The starting design is a 117-residue nanobody (VHH) modelled against a bacterial acylphosphatase.

Target sequence: MTRSYHCVVTGKVQGVFFRAWVNDQAVALNLNGWVRNLNDGKIEVLLQGDEAKVAEMRTRLLVGPPLSQVADLKCEWMDYDTEHKGFEIR

Starting design: QLQLVESGGGLVQAGGSMRLSCAASGSISSDIMGWHRQAPGKQRELVAAIQRGGTMYDDSVKGRFTISRDNTKNTVYLQMNSLKVEDTAVYYCARLVTSGWPAELYWGQGTQVTVSS

Structure prediction before any mutation:
């Protein structure tokens, strides 16, 4: 059983390199998990790894890449999840 | 100085094909590269992106457009097939440099693509 940090990003966040940027940043921070677009225009991110690196990734998600406008970020820890080996764009 | 030079645009009939090129100054192997387009009266929108981990496409171009890169030439390509009149736009090469924080975004000057019926 693995702890995961689950985030939903709201705002101008699709079509702005957001998923590509999240993948790049997560890999640089040695975080595993995934990122995907949601049908309602939001982005869903799941992060696994060192808690300090997860916290840094959360800080970066509040800013996003240059073309994005992050309006809201809701994150929570999940006590049960599948262990991810690497980071992927879904 | 980061420079991006697009080429390959022009006039093409619907159903035709065109390849855009974007030559970058310096290595692009660690960057997120992409193409955006801006149609008359519309906002600039992402068409395709490429990074070490793969490619992504806007739904309107999937199956018709292919982004690729040549890291030895520091060049990104957009192969556009089965072109439609609604693909008419100025196409901009974009380079997102992520080696530092915050990330830095660079644009080319754009190349016009016109699809006639």
């Amino acid at each position: 059983m693995t702890r995961s940090y689950h985030c939903v990003v709201t705002g101008k966040v699709q079509g702005v390199f957001f998923r590509a940027w999240v993948n790049d940043q997560a890999v640089a921070l040695n975080l595993n998990g995934w990122v995907r677009n949601l049908n309602d225009g939001k982005i869903e991110v799941l992060l696994q790894g060192d808690e300090a690196k997860v916290a840094e990734m959360r800080t970066r998600l509040l800013v996003g890449p240059p073309l994005s406008q992050v309006a809201d970020l809701k994150c929570e820890w999940m006590d049960y999840d599948t262990e991810h080996k690497g980071f992927e764009i879904r | 100085q980061l420079q991006l030079v697009e080429s390959g645009g022009g006039l093409v009939q619907a159903g035709g094909s065109m390849r855009l090129s974007c030559a970058a100054s310096g290595s692009i192997s660690s960057d997120i590269m992409g193409w955006h387009r801006q149609a008359p009266g519309k906002q600039r929108e992402l068409v395709a992106a490429i990074q070490r981990g793969g490619t992504m496409y806007d739904d309107s171009v999937k199956g018709r457009f292919t982004i690729s890169r040549d890291n030895t030439k520091n060049t990104v390509y957009l192969q556009m097939n089965s072109l439609k009149v609604e693909d008419t736009a100025v196409y901009y090469c974009a380079r997102l440099v992520t080696s530092g924080w915050p990330a830095e975004l660079y644009w080319g000057q754009g190349t016009q693509v016109t699809v006639s019926s």

All structures and outcomes here come from computation, and none has been measured at the bench. Residues are numbered sequentially along each chain, not by an antibody scheme.

The nanobody sits around the target's F17, surrounding the ring with I32 from CDR1, H36 and L46 from the framework, A49 from CDR2, and A94, L96 and L105 from CDR3. CDR2 also lies against the target's helical residues R19 and A20. CDR3 hydrogen-bonds to target D24 and spreads over W21, R60, V63, P66 and L67. Each round makes one or more swaps in the best design so far, called the template.

## Round 1: M56E/W101F

Swapping M56E in CDR2 and W101F in CDR3 is predicted to strengthen binding. M56 rests against the target's R19 and A20, whereas E56 forms a salt bridge with R19. The smaller ring of F101 keeps the tryptophan's contacts with target W21, R60 and V63. The new charge pair is a plausible source of the gain, though neither swap is tested alone. Both enter the template.

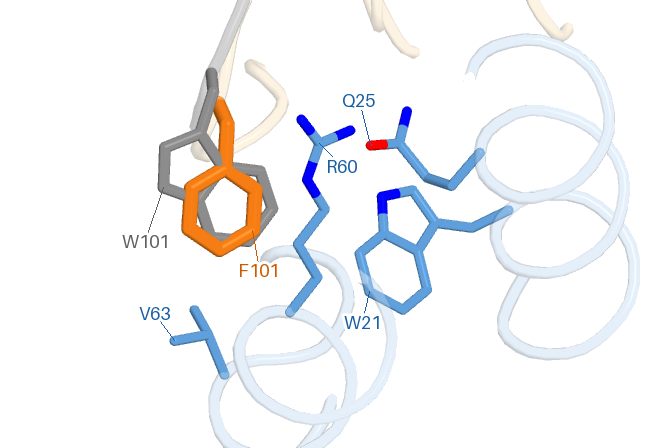
W101F beside target W21, Q25, R60 and V63, with the old side chain in gray, the new one in orange and target residues in blue. Only one of the repeated predictions is pictured each time, with dashes for its possible hydrogen bonds; a bond that most other predictions lack is treated as absent in the text.

## Round 2: I32Y/G34N

With I32Y/G34N in CDR1, the modelled interface deteriorates sharply. In the template, I32 lies against target F17, A20 and W21, and G34 only grazes F17. The variant cannot be placed reliably, so its contacts are unknown. Two larger side chains may crowd the space around F17.

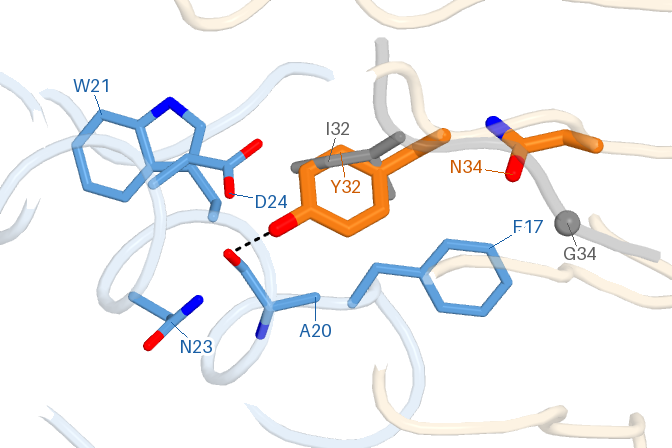
I32Y/G34N with target F17, A20, W21, N23 and D24.

## Round 3: G53N

G53N in CDR2 is predicted to stabilize the complex. The glycine makes no lasting contact with the target, while the asparagine hydrogen-bonds to target N23. Its amide appears to give a polar group on the helix an additional partner. N53 is carried forward.

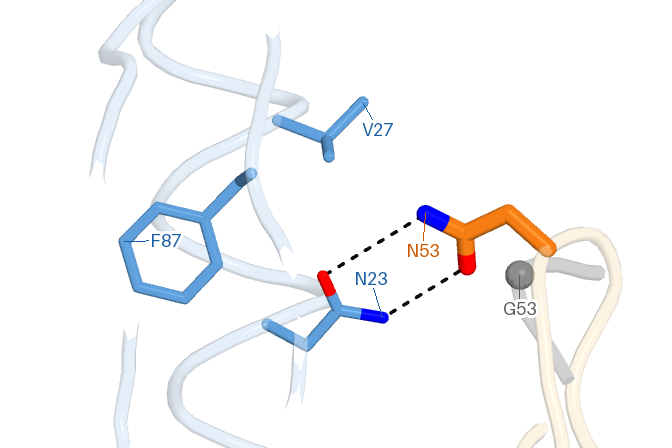
G53N with target N23, V27 and F87.

## Round 4: T98L

The CDR3 swap T98L is predicted to weaken binding greatly. T98 both touches target D24 and hydrogen-bonds to it. Leucine keeps the touch but cannot make the bond, and the binder's L96 also loses contact with target F17. Putting hydrocarbon in place of a hydroxyl beside a carboxylate is a likely cost, and T98 stays.

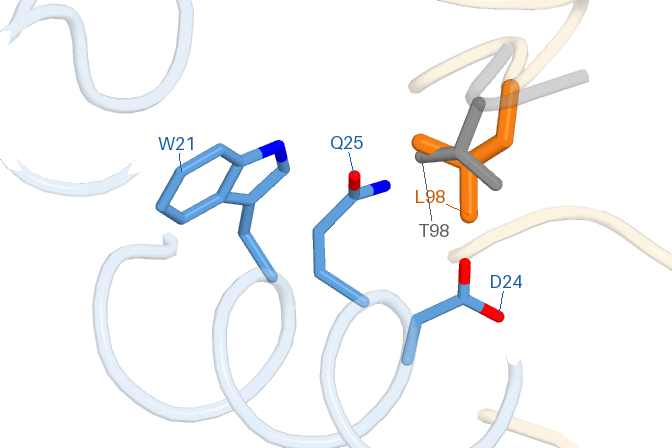
T98L with target W21, D24 and Q25.

## Round 5: N53H/L105F

Pairing N53H in CDR2 with L105F in CDR3 is predicted to destabilize the complex. H53 gives up the hydrogen bond to target N23 and finds no consistent partner. F105 meets the same target residues as leucine: F17, P66 and L67. The missing bond is the more visible change, but the bulkier ring could also contribute.

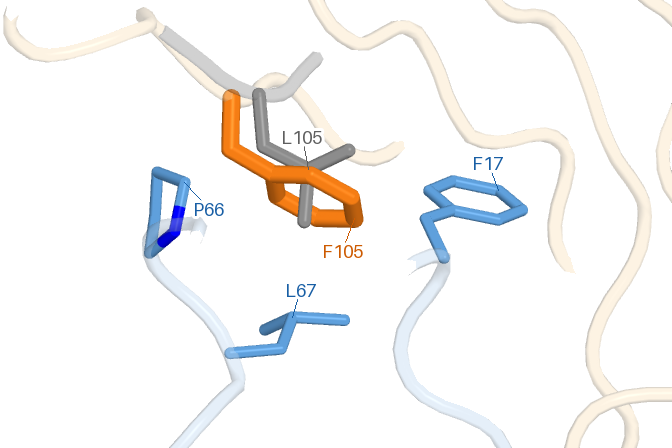
L105F with target F17, P66 and L67.

## Round 6: L96I

The modelled interface deteriorates markedly with L96I in CDR3. Leucine spans target F17, W21 and P66, while isoleucine reaches only F17. The binder also loses the hydrogen bond from Q51 to target N23 and the contact from L105 to target F17. The two side chains are the same size, so shape probably matters: branching next to the backbone seems to fit this hydrophobic patch poorly.

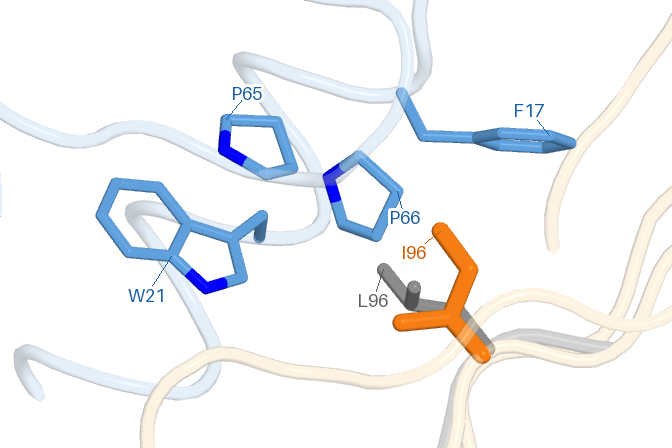
L96I with target F17, W21, P65 and P66.

## Round 7: E56D

When E56D shortens the acidic side chain in CDR2, the modelled interface improves. D56 keeps the salt bridge and close contact with target R19. It drops the glutamate's hydrogen bond to the backbone of target A20 but now touches target I89, and the backbone of the binder's Y57 gains a hydrogen bond to R19. The shorter acid may hold the arginine nearer the binder's main chain. D56 joins the template.

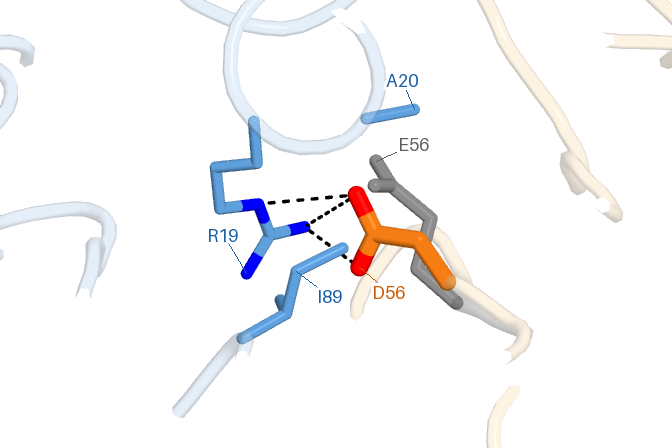
E56D with target R19, A20 and I89.

## Round 8: I32T

I32T in CDR1 is predicted to destabilize the complex severely. Isoleucine fits against target F17, A20 and D24. Threonine keeps F17, loses A20 and hydrogen-bonds to D24, as the binder's Q51 now does too. The added polar bonds apparently do not repay the loss of nonpolar surface against the helix.

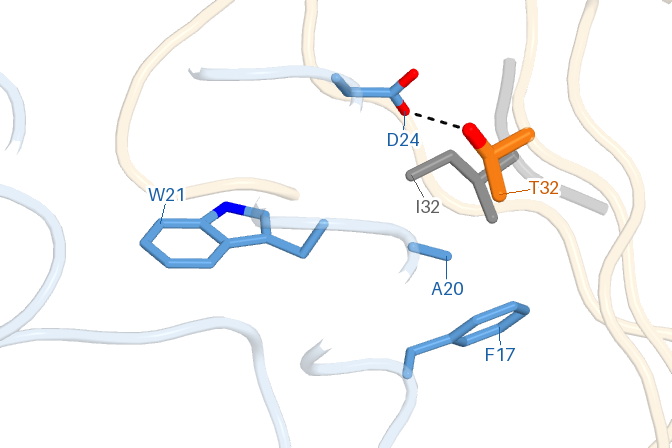
I32T with target F17, A20, W21 and D24.

## Round 9: I32V/L105W

Together, I32V in CDR1 and L105W in CDR3 are predicted to weaken binding substantially. Both template residues border target F17, with I32 also meeting A20 and D24 and L105 meeting P66 and L67. The variant settles into no dependable orientation. Trimming one wall around F17 while enlarging another could spoil the fit, but there are no contacts to confirm this.

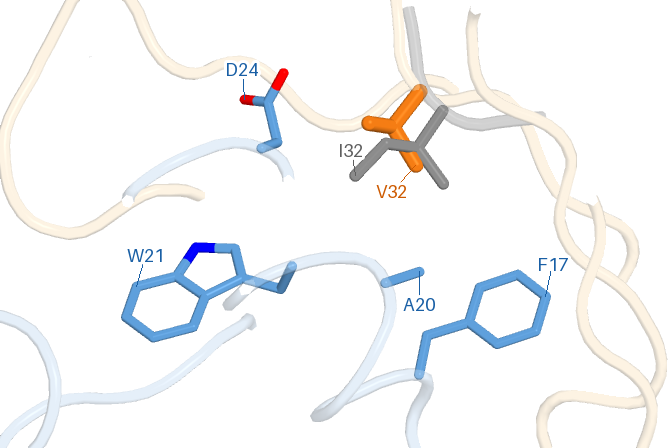
I32V with target F17, A20, W21 and D24.

## Round 10: Y57Q

Y57Q in CDR2 is predicted to weaken binding. The backbone of Y57 hydrogen-bonds to target R19, which Q57 hardly reaches. The binder's L46 and Q51 also lose their hydrogen bonds to the backbones of target G15 and A20, respectively. Glutamine has the same main-chain atoms, so the effect is probably indirect, with tyrosine helping to hold this stretch in position.

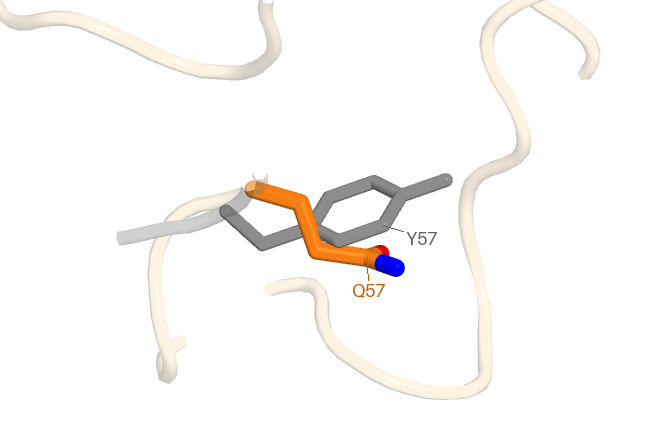
Y57Q, with no target residue close enough to be drawn.

## Round 11: A49L

After A49L in CDR2, the modelled interface deteriorates. Alanine touches target F17, and leucine extends to A20 as well. However, the binder's L46 loses its backbone hydrogen bond and contact with target G15, and D56 no longer lies snugly against target R19. The extra bulk may wedge the neighbouring surfaces apart.

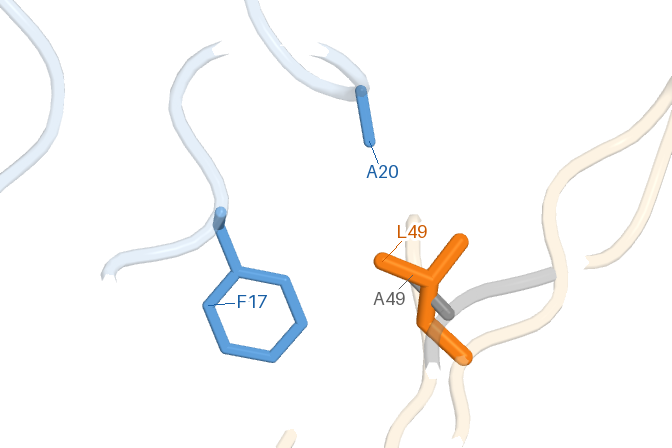
A49L with target F17 and A20.

## Round 12: L105S

On its own, L105S in CDR3 is predicted to destabilize the complex. Leucine links target F17 with the loop residues P66 and L67, whereas serine retains only P66. A small polar side chain seems unable to cover this nonpolar surface, and the template keeps L105.

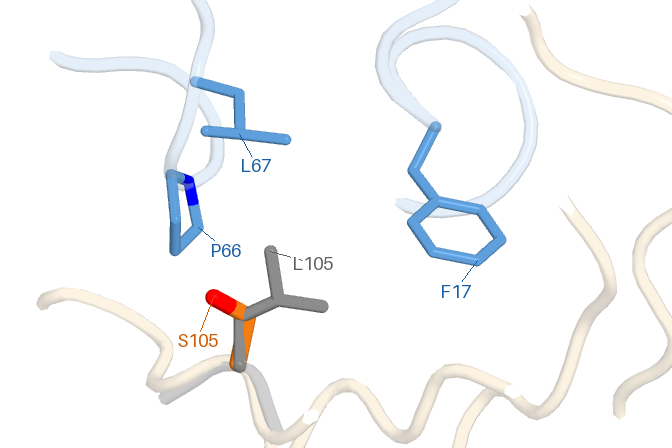
L105S with target F17, P66 and L67.

## Round 13: A49S/L105G

A49S in CDR2 combined with L105G in CDR3 makes the modelled interface deteriorate steeply. S49 still meets target F17, but G105 leaves F17 and L67 and only brushes P66. Other binder contacts go too: I32 with target F17, the L46 backbone bond to target G15, and the close fit of D56 against target R19. The hydrophobic enclosure of F17 appears to loosen, though the share of each swap is unresolved.

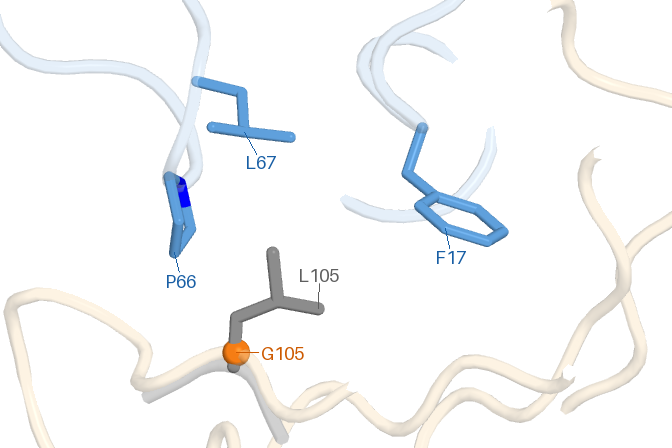
L105G with target F17, P66 and L67.

## Round 14: T98N

T98N in CDR3 is predicted to weaken binding considerably. Like threonine, asparagine touches and hydrogen-bonds to target D24, and it adds a bond to Q25. Over in CDR2, D56 loses its close fit against target R19 and Y57 loses its backbone bond to that residue. The local contacts do not explain the result, but accommodating the longer side chain may shift the binder at the expense of R19.

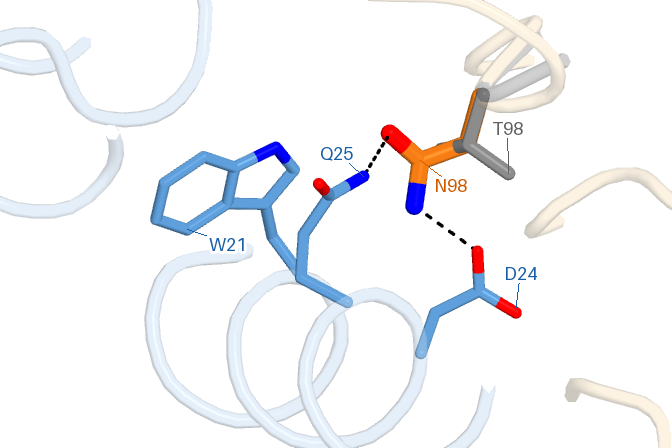
T98N with target W21, D24 and Q25.

## Round 15: Y57L/L105N

The modelled interface deteriorates with Y57L in CDR2 and L105N in CDR3. L57 lacks the backbone hydrogen bond to target R19, and the binder's D56 sits less closely against that arginine. N105 stays on target P66 and L67 but lets go of F17. These losses echo the single swaps Y57Q and L105S, so both positions may contribute.

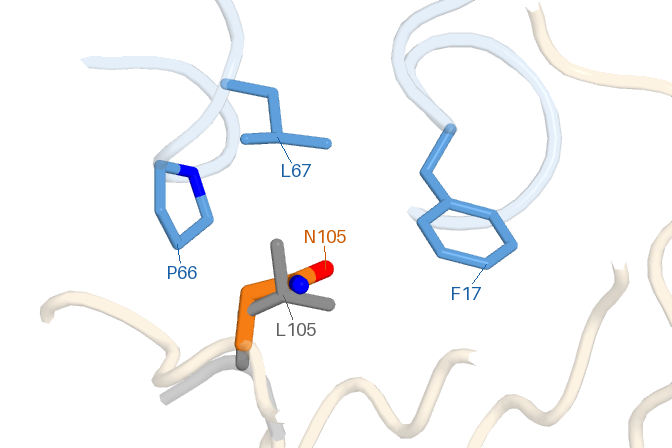
L105N with target F17, P66 and L67.

## Round 16: D56W/L96W

Introducing D56W in CDR2 and L96W in CDR3 is predicted to destabilize the complex greatly. The model yields no trustworthy placement from which to read new contacts. Tryptophan cannot reproduce the salt bridge from D56 to target R19, and it may be too large for the space L96 fills among target F17, W21 and P66. Either swap could account for the decline.

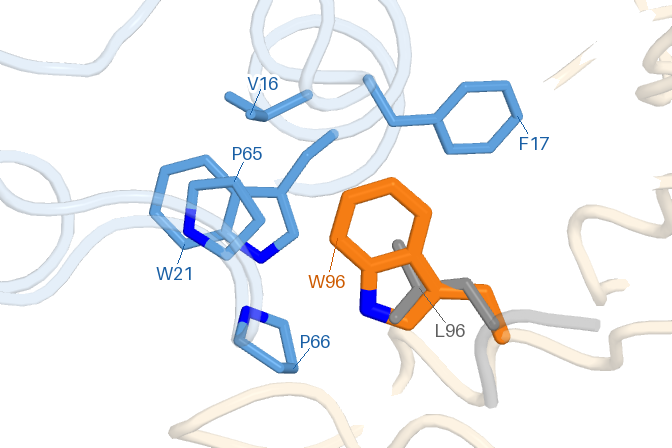
L96W with target V16, F17, W21, P65 and P66.

## Round 17: T55N/A103R

With T55N in CDR2 and A103R in CDR3, binding is predicted to weaken sharply. Both positions are peripheral before and after: residue 55 skims target I89, and residue 103 skims target W21 and P66, plus V63 once it is arginine. The binder's Q51 and N53 gain contacts with target D24 and V27, respectively. Meanwhile, the hydrogen bonds from L46 to target G15 and from Q51 to target N23 disappear, as does the contact from L96 to target F17. The swapped residues' own contacts explain little, and the pattern suggests a shift in how the binder sits.

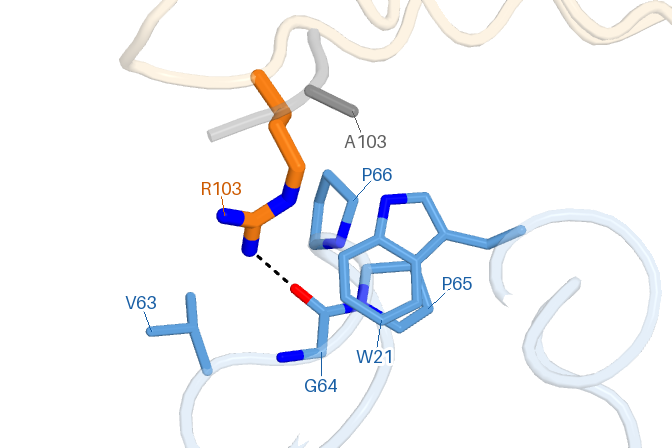
A103R with target W21, V63, G64, P65 and P66.

## Round 18: I32G/Y57P

I32G in CDR1 with Y57P in CDR2 causes the modelled interface to deteriorate severely. Neither new residue holds a contact with the target. Glycine removes the side chain that meets target F17, A20 and D24, and proline, which restricts the main chain, loses the backbone bond to target R19. The binder's L46 also loses its bond to target G15, and L96 leaves target P66. Both swaps plausibly play a part, and neither is kept.

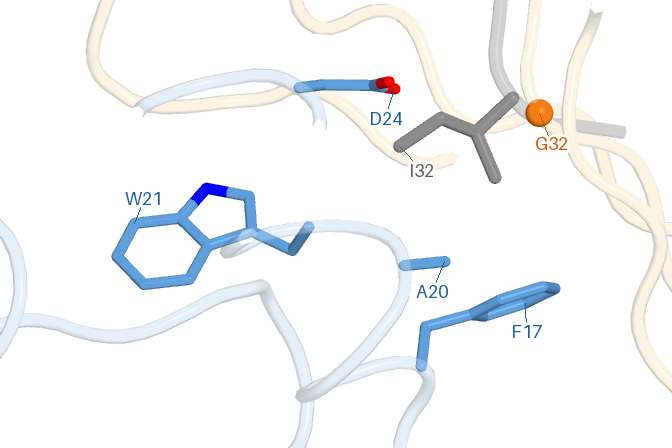
I32G with target F17, A20, W21 and D24.

## The resulting design

The best design is the template from round 7, which carries G53N/M56D/W101F relative to the start. It is predicted to bind far more strongly than the starting design, and its interface is modelled with confidence.

Final design: QLQLVESGGGLVQAGGSMRLSCAASGSISSDIMGWHRQAPGKQRELVAAIQRNGTDYDDSVKGRFTISRDNTKNTVYLQMNSLKVEDTAVYYCARLVTSGFPAELYWGQGTQVTVSS

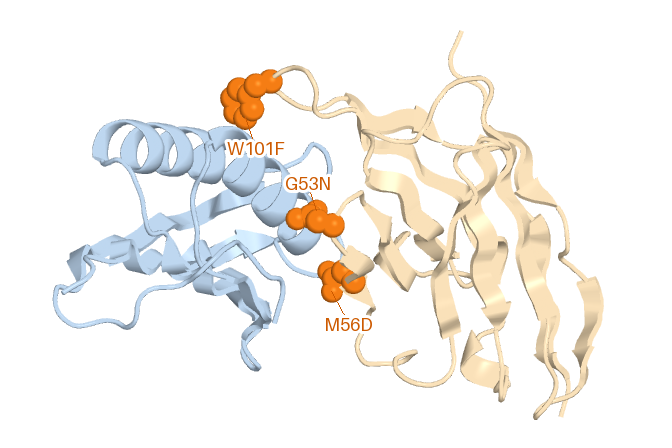
The whole final complex, with the target in pale blue, the binder in pale orange and the side chains that differ from the start as orange spheres.

## What the target wants

The predictions favor a closely fitted, largely nonpolar enclosure for target F17. On the binder, that means isoleucine at 32, a small alanine at 49, and leucines at 96 and 105, which also reach target P66 and its neighbours. The binder's H36, L46 and A94 complete the enclosure and W107 covers target L67, although these positions are never varied. An aromatic ring at 101 meets target W21, R60 and V63, with no isolated evidence that phenylalanine beats tryptophan.

Around this core, the models favor short polar side chains matched to the target helix: aspartate at 56 for R19, asparagine at 53 for N23, and threonine at 98 for D24. The binder's Q51 adds hydrogen bonds to target A20 and N23, and tyrosine at 57 appears to support the backbone bond to R19.

The predictions argue against adding bulk around target F17, shrinking its nonpolar partners or making them polar, and changing the branching at binder position 96. An extra hydrogen bond or contact is not enough by itself: I32T, T98N and A49L each gain locally, lose established contacts, and are predicted to bind more weakly.